How does a binder grip a surface that mixes exposed hydrophobic side chains with a strand whose backbone needs hydrogen-bond partners? This site on an ABM domain-containing protein from Gammaproteobacteria poses that problem for a nanobody. All structures and outcomes here are computed predictions, with nothing measured in a laboratory.

Target: MSASQVIRIRARNGQSERLGLRLQQLVEPGLEAPGCLEYQVRRDALEPDLWLVCSQWREAQQMFDYLAGGIQQVFAEVLWRSLAASLEVQDDAG

Starting nanobody: QVQLQESGGGLVQPGGSLRLSCAASGFTLNDYLMYWVRQAPEKGLEWVSVIMKGSDTGGYADSVKGRFTVSRDNAKNTLYLQMNSLKPEDAAQYYCAKGIFFISSDDTGVRGQGTQVTVSS

The predicted pose of the binder on its target:
């Protein structure tokens, strides 16, 4: 069963460019992950502090395996270093 | 067999307080980054707080900063979320988690089954 995910990360005041630079580093490793069909990081067109990490996966388990890996350290970094004010995950595993 | 069990939710009026607990077994809480997350109807899974391994300090989403406090009792291997000045927008199913959104299809011990918080007059 294929899966897709959007992670919505909102930057704190003055941190959008720094947040974006860190998130863009996810793209190449994401595209190389087993089962990844699409992986992109984009800034929202209407809300310049909002960043979207969008991915599509051949199977939901491959997405879960990816999320259990090194991407957790990136999430901890952006949250702990006060780059992000909020983070929300929406997935569609079917 | 990693397991997490949340408790302490309930019905509370606006401005009220609740303390959520997350009892862990199968691993030592202090060795991991631990998270509180929540999900309201028609919403995605929203990060609430994080507590760093080996630390007494936590990080918080802006929506709860100043009102919620995450803490850990290592002797009881239990994570807490003290929620003060509750608002209707805080109503959600609350989960503690080892890893911010790590859920395996067969691994219910990575996060608990959650505890419901309802805020109404």
């Amino acid at each position: 069963m294929s899966a897709s995910q959007v992670i919505r990360i909102r930057a704190r005041n003055g941190q959008s460019e720094r947040l974006g630079l860190r998130l863009q580093q996810l793209v190449e490793p994401g595209l190389e992950a087993p089962g990844c069909l699409e992986y992109q990081v984009r800034r929202d067109a209407l809300e310049p502090d909002l960043w979207l990490v969008c991915s599509q996966w051949r199977e939901a388990q491959q997405m879960f395996d990816y999320l259990a890996g090194g991407i957790q350290q990136v999430f901890a970094e952006v949250l702990w270093r006060s780059l992000a004010a909020s983070l929300e995950v929406q997935d569609d595993a079917g | 067999q990693v397991q997490l069990q949340e408790s302490g939710g309930g019905l509370v009026q606006p401005g009220g307080s609740l303390r959520l607990s997350c009892a862990a077994s199968g691993f030592t809480l202090n060795d991991y980054l631990m998270y509180w997350v929540r999900q309201a109807p028609e919403k995605g899974l929203e990060w609430v707080s994080v507590i760093m391994k080996g630390s007494d300090t936590g990080g918080y989403a802006d929506s709860v900063k100043g009102r919620f406090t995450v803490s850990r009792d290592n002797a009881k291997n239990t994570l807490y979320l003290q929620m003060n000045s509750l608002k209707p927008e805080d109503a959600a199913q609350y989960y503690c988690a080892k890893g911010i959104f790590f859920i395996s299809s067969d691994d219910t011990g990575v996060r608990g089954q959650g505890t419901q918080v309802t805020v109404s007059s």

At the start, the binder's framework residues L45, W47 and D62 form backbone hydrogen bonds with target V89, L87 and A85, while its CDR loops reach the helical target residues F75, A76 and W80. Every edit is on the binder, and each candidate is compared with the baseline, the best design so far.

Problem: What does F101→W do in CDR3?

Solution: Predicted binding is reduced. The phenylalanine rests against target V89, whereas the tryptophan variant cannot be placed reliably. The larger ring may fit poorly beside the strand.

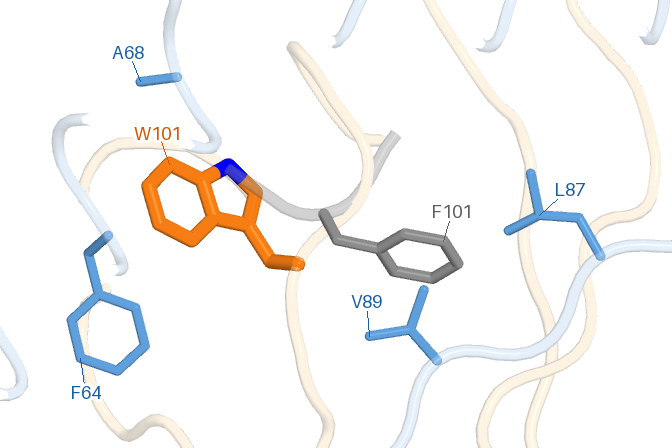
F101→W, with the old side chain gray, the new one orange, and target F64, A68, L87 and V89 blue. Throughout, dashed lines are the polar contacts of just the one model drawn; the text goes by what most predictions agree on, which may be fewer bonds.

Problem: How does the neighboring edit F102→Y fare?

Solution: Predicted binding is much weaker. F102 only grazes target F64, and adding a hydroxyl leaves the binding arrangement uncertain. So light a contact does not explain the loss.

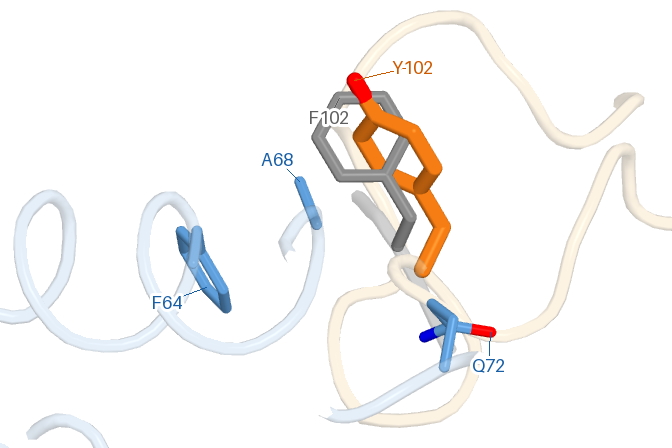
F102→Y overlaid on the earlier pose, near target F64, A68 and Q72.

Problem: What follows from I100→R + I103→S in CDR3?

Solution: The modelled interface improves, and this becomes the baseline. I100 contacted target F75 and L87 and made a backbone hydrogen bond to Q72; R100 instead lies against target A68 and Q72. I103 brushed target F64, while S103 also skims L67 and D91. Polar side chains may suit these partly polar surroundings, but neither edit can be credited alone.

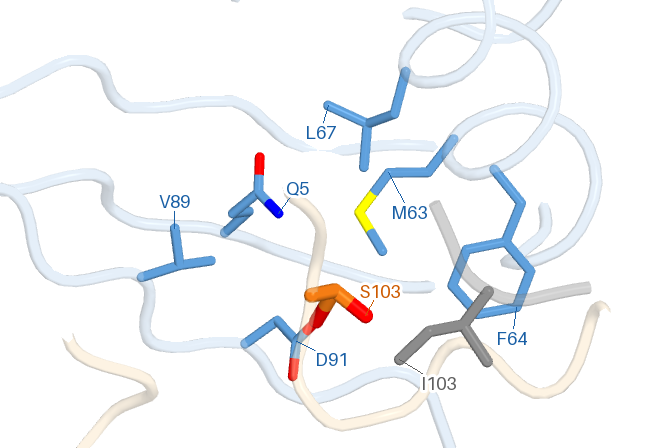
I103→S near target F64, L67 and D91, with the old binder overlaid on the new pose.

Problem: How does R100→I + F102→W compare?

Solution: It comes out far behind in the prediction. The arginine that met target A68 and Q72 is gone, the ring near target L67, Q72 and V89 grows, and no dependable complex emerges. Either edit could be responsible.

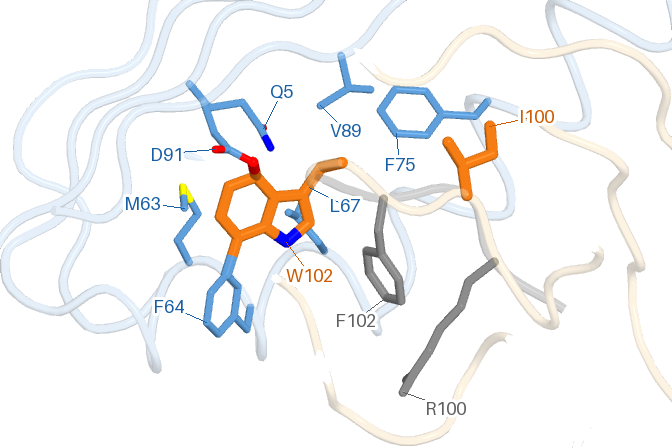
R100→I + F102→W among target F64, L67, F75 and V89.

Problem: What about M52→A + F101→I, spanning CDR2 and CDR3?

Solution: Predicted binding is greatly reduced. M52 meets target W80, while F101 contacts target L87 and V89 and makes a backbone hydrogen bond to Q72. Smaller side chains may cover these patches poorly, though the variant's placement is uncertain.

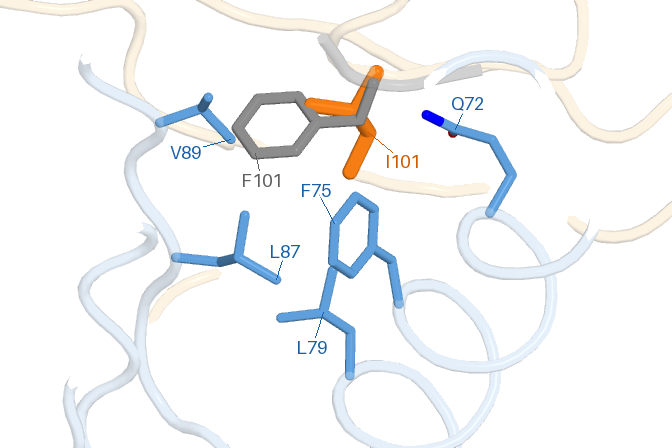
F101→I with target Q72, F75, L87 and V89.

Problem: What is the effect of L33→F in CDR1?

Solution: This is a much poorer predicted binder. Leucine just reaches target A76, and the variant finds no convincing position. There may be too little room for a rigid ring.

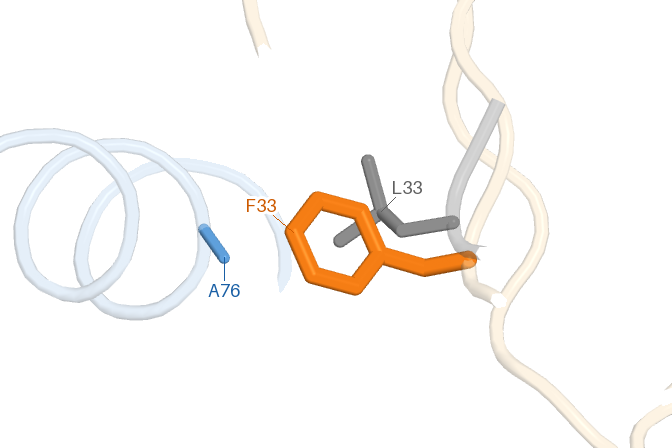
L33→F beside target A76.

Problem: How does CDR3 respond to S103→T + S105→I?

Solution: The modelled interface deteriorates sharply. T103 settles against target L67 and V89, where serine made only light contacts. Position 105 loses its hold on target F64, which binder S104 takes up. These exchanges do not clearly explain the drop.

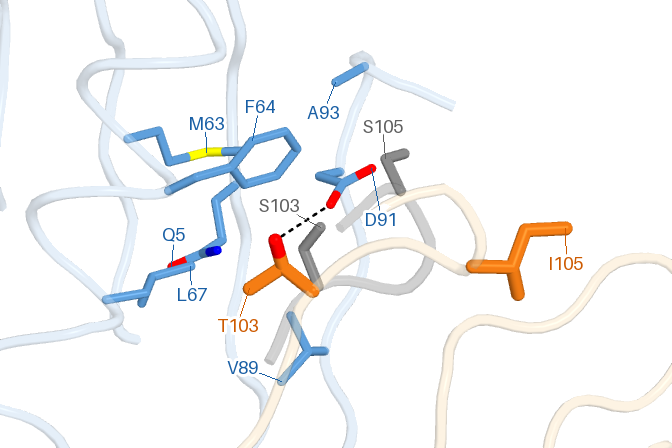
S103→T + S105→I near target F64, L67 and V89.

Problem: Where does Y35→V + F101→Y, in CDR1 and CDR3, rank?

Solution: It falls far behind in the prediction, with no trustworthy placement. The ring lying against target L79 is removed, and the ring against target L87 and V89 gains a hydroxyl. Either could disturb hydrophobic packing.

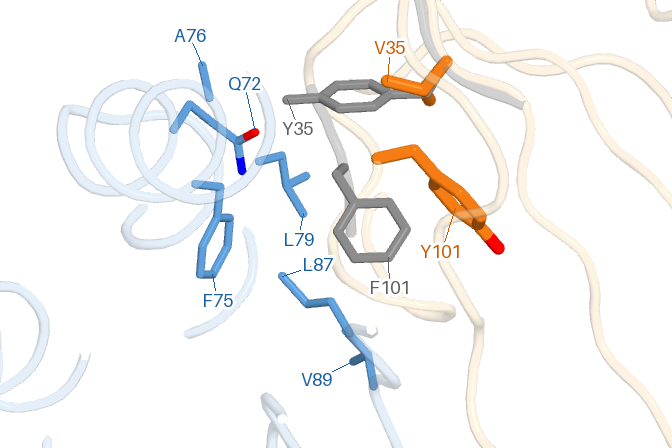
Y35→V + F101→Y overlaid on the earlier pose, with target L79, L87 and V89.

Problem: What happens with the aliphatic edit F102→I?

Solution: Predicted binding is far weaker. Phenylalanine lightly contacts target L67, Q72 and V89, but isoleucine brushes only L67. A branched side chain probably lacks the ring's reach.

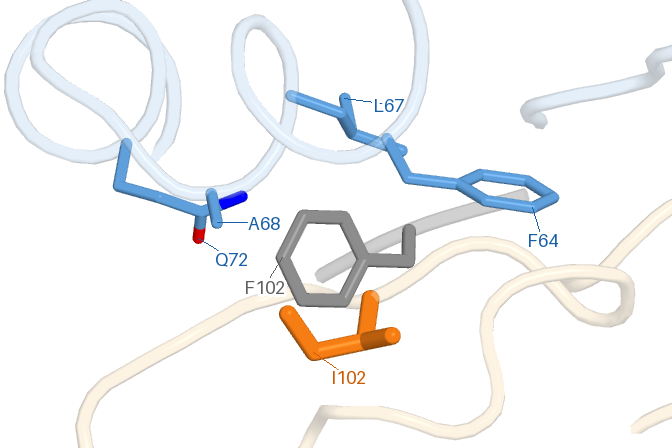
F102→I beside target F64, L67, A68 and Q72.

Problem: And with F102→H?

Solution: Predicted binding is sharply reduced. The light contacts with target L67, Q72 and V89 give way to an unresolved arrangement. Together with the tyrosine and isoleucine results, this suggests a preference for a nonpolar ring.

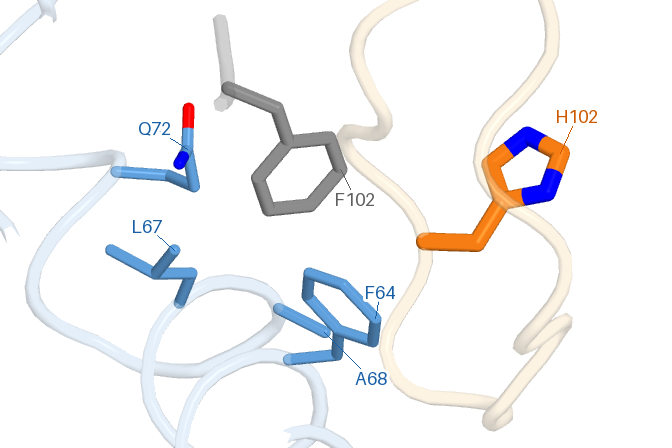
F102→H overlaid on the earlier pose, near target L67 and Q72.

Problem: What does T57→K do in CDR2?

Solution: It gives a far poorer predicted binder. Threonine sits at the fringe of target W80, and the lysine variant cannot be positioned with confidence. The contacts do not reveal whether length or charge is at fault.

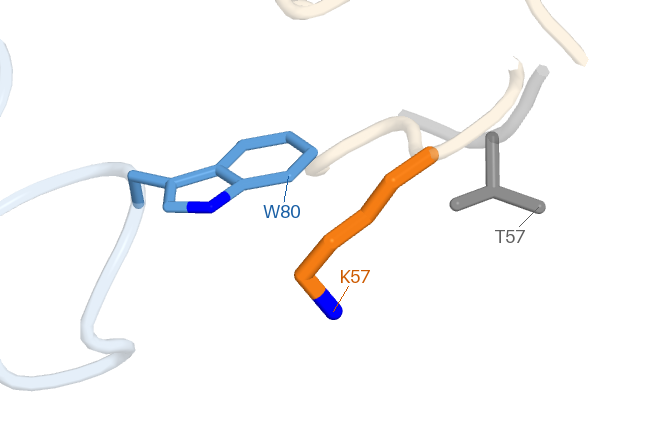
T57→K overlaid on the earlier pose, beside target W80.

Problem: How does F101→V fare?

Solution: Predicted binding is much weaker, and the complex is poorly defined. Valine presumably cannot span target L87 and V89 as phenylalanine does. Since tryptophan also loses, fit seems to matter more than hydrophobicity alone.

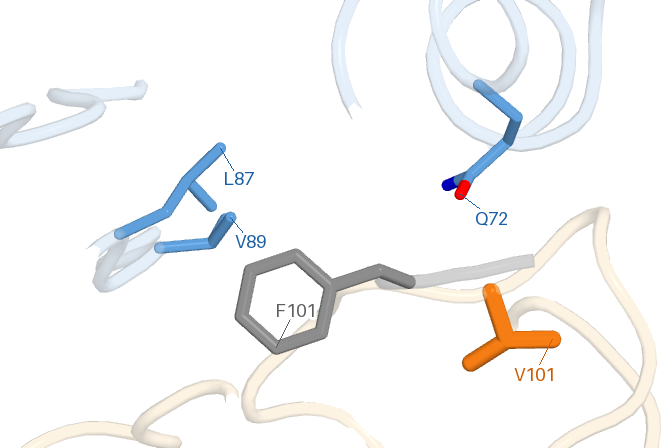
F101→V with target Q72, L87 and V89.

Problem: What results from M52→E + F101→P?

Solution: The modelled interface deteriorates. E52 keeps the contact with target W80, but P101 gives up target Q72, L87 and V89 and merely grazes Q73. The binder shifts: its L33 and Y35 engage target A76 and Q72 respectively, while its R100 and S105 lose their packing. Proline may reshape CDR3, though this pair cannot separate the edits.

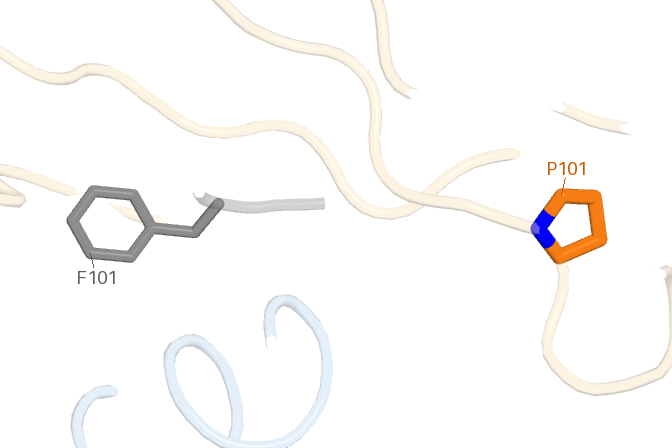
F101→P, with the old binder overlaid on the new pose.

Problem: Does the isomer swap I51→L in CDR2 matter?

Solution: Predicted binding is reduced. Isoleucine skims target W80, whereas leucine has no consistent target contact. The altered branching may affect how CDR2 sits.

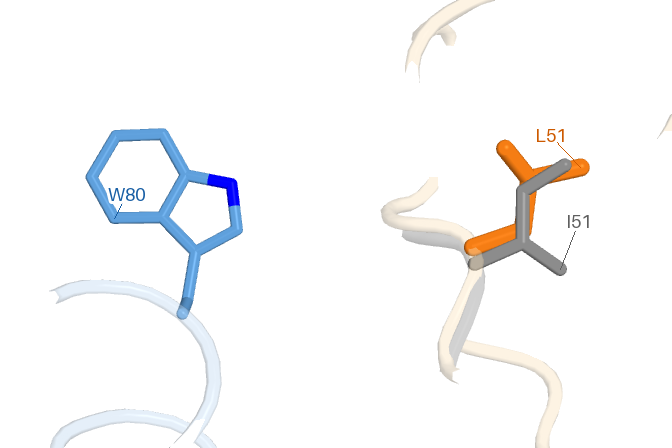
I51→L near target W80.

Problem: What about V50→W next door?

Solution: The candidate comes out far behind in the prediction. Valine already nestles against target W80, so tryptophan plausibly crowds it, although no reliable structure confirms this.

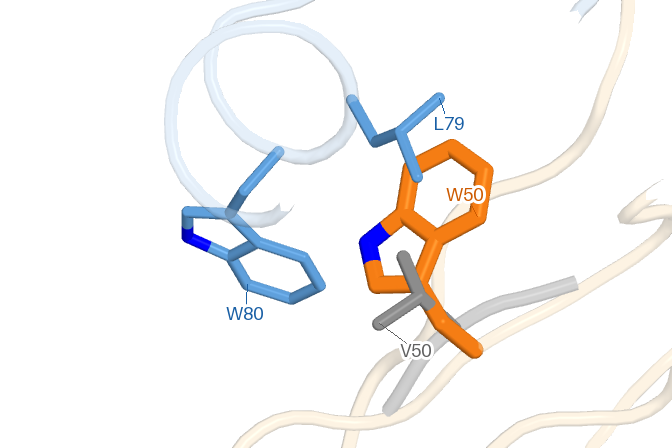
V50→W overlaid on the earlier pose, with target L79 and W80.

Problem: What is the effect of D106→S in CDR3?

Solution: Predicted binding is improved, and the edit joins the baseline. Aspartate pressed against target F64; serine only brushes it, and binder S105 also loses its packing there. Removing a charge from beside a hydrophobic ring may outweigh the lost contact.

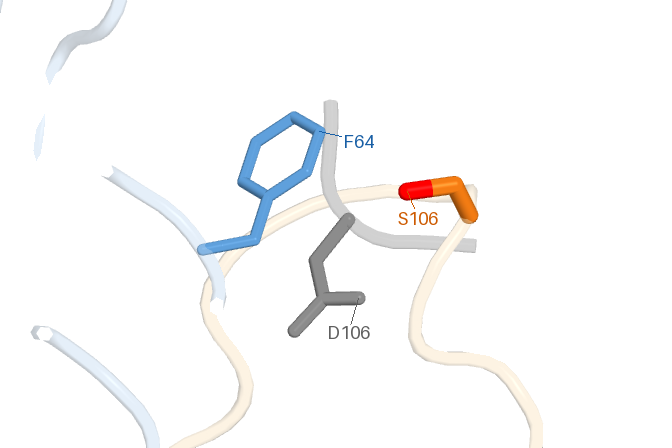
D106→S beside target F64.

Problem: How does M52→E fare alone?

Solution: Predicted binding is stronger, so this edit is kept too. Both side chains lie against target W80, and the contacts do not explain the gain. Glutamate may offer its methylenes to the ring while its charge stays solvated. The earlier paired loss now points toward F101→P.

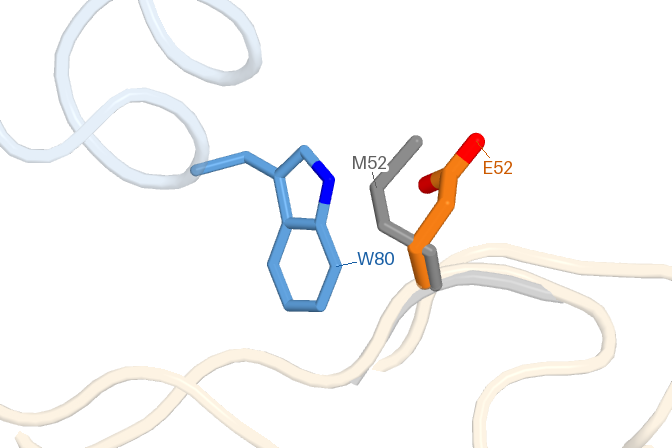
M52→E beside target W80.

Problem: What follows from G58→A + R100→I, in CDR2 and CDR3?

Solution: This is a poorer predicted binder. Position 58 loses its faint contact with target W80, and position 100 trades packing against target A68 and Q72 for a backbone hydrogen bond to Q72. The binder shifts, bringing its T57, F101 and S103 against target W80, L67 and F64 respectively. However, binder V50 leaves W80 and F101 loses its hydrogen bond. Either edit could drive the rearrangement.

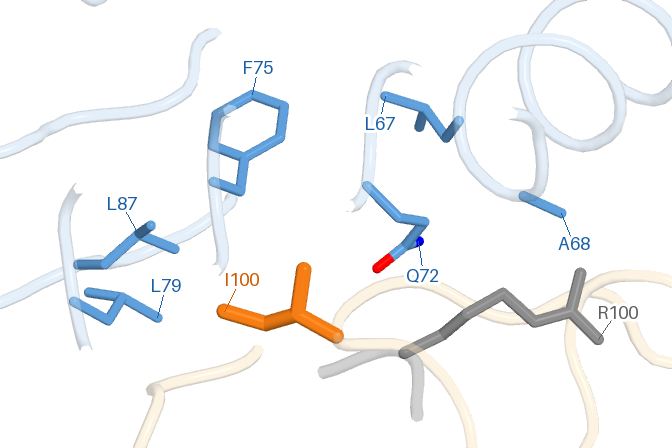
R100→I among target A68, Q72, F75 and L87.

Problem: What does E52→Y do?

Solution: Predicted binding is greatly reduced. Glutamate rests on target W80, while the tyrosine variant has no well-defined placement. A flexible chain may fit here better than a bulky ring.

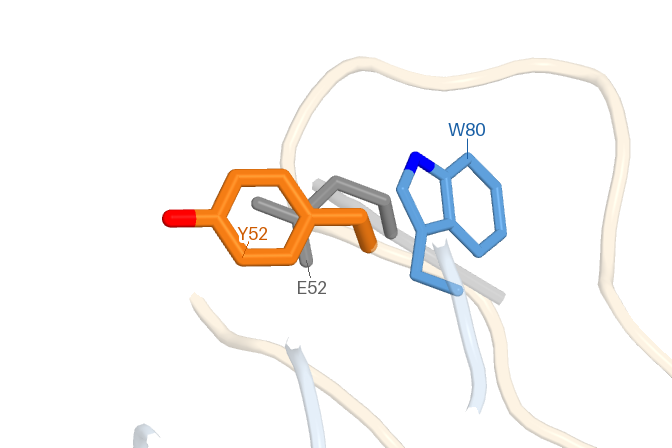
E52→Y beside target W80.

The best design carries M52→E + I100→R + I103→S + D106→S and is a far better predicted binder than the start, with a confidently modelled interface.

Final nanobody: QVQLQESGGGLVQPGGSLRLSCAASGFTLNDYLMYWVRQAPEKGLEWVSVIEKGSDTGGYADSVKGRFTVSRDNAKNTLYLQMNSLKPEDAAQYYCAKGRFFSSSSDTGVRGQGTQVTVSS

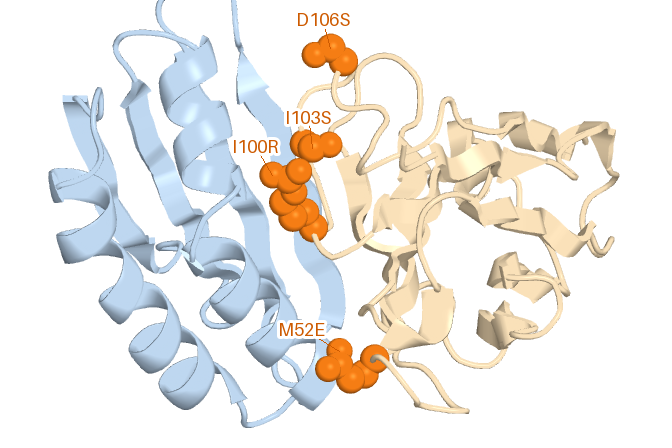
The final complex, with the target pale blue, the binder pale orange and the side chains that differ from the start as orange spheres.

The predictions favor a binder that pairs with the target's strand and covers the hydrophobic surface beside it. Framework G44, L45, W47 and D62 hydrogen-bond through their backbones to target E88, V89, L87 and A85, and D62 forms a salt bridge with target R12, though no candidate tests these positions.

In CDR3, the predictions favor phenylalanine at 101, against target F75, L87 and V89, and at 102, against target L67 and V89. Around these rings they prefer arginine at 100 together with serine at 103, and a small neutral residue at 106 near target F64. In CDR2, compact V50 and flexible E52 join S55 around target W80.

The edits to avoid, by the same predictions, are replacing either phenylalanine, putting bulky rings at binder positions 33, 50 or 52, and introducing leucine at 51 or lysine at 57.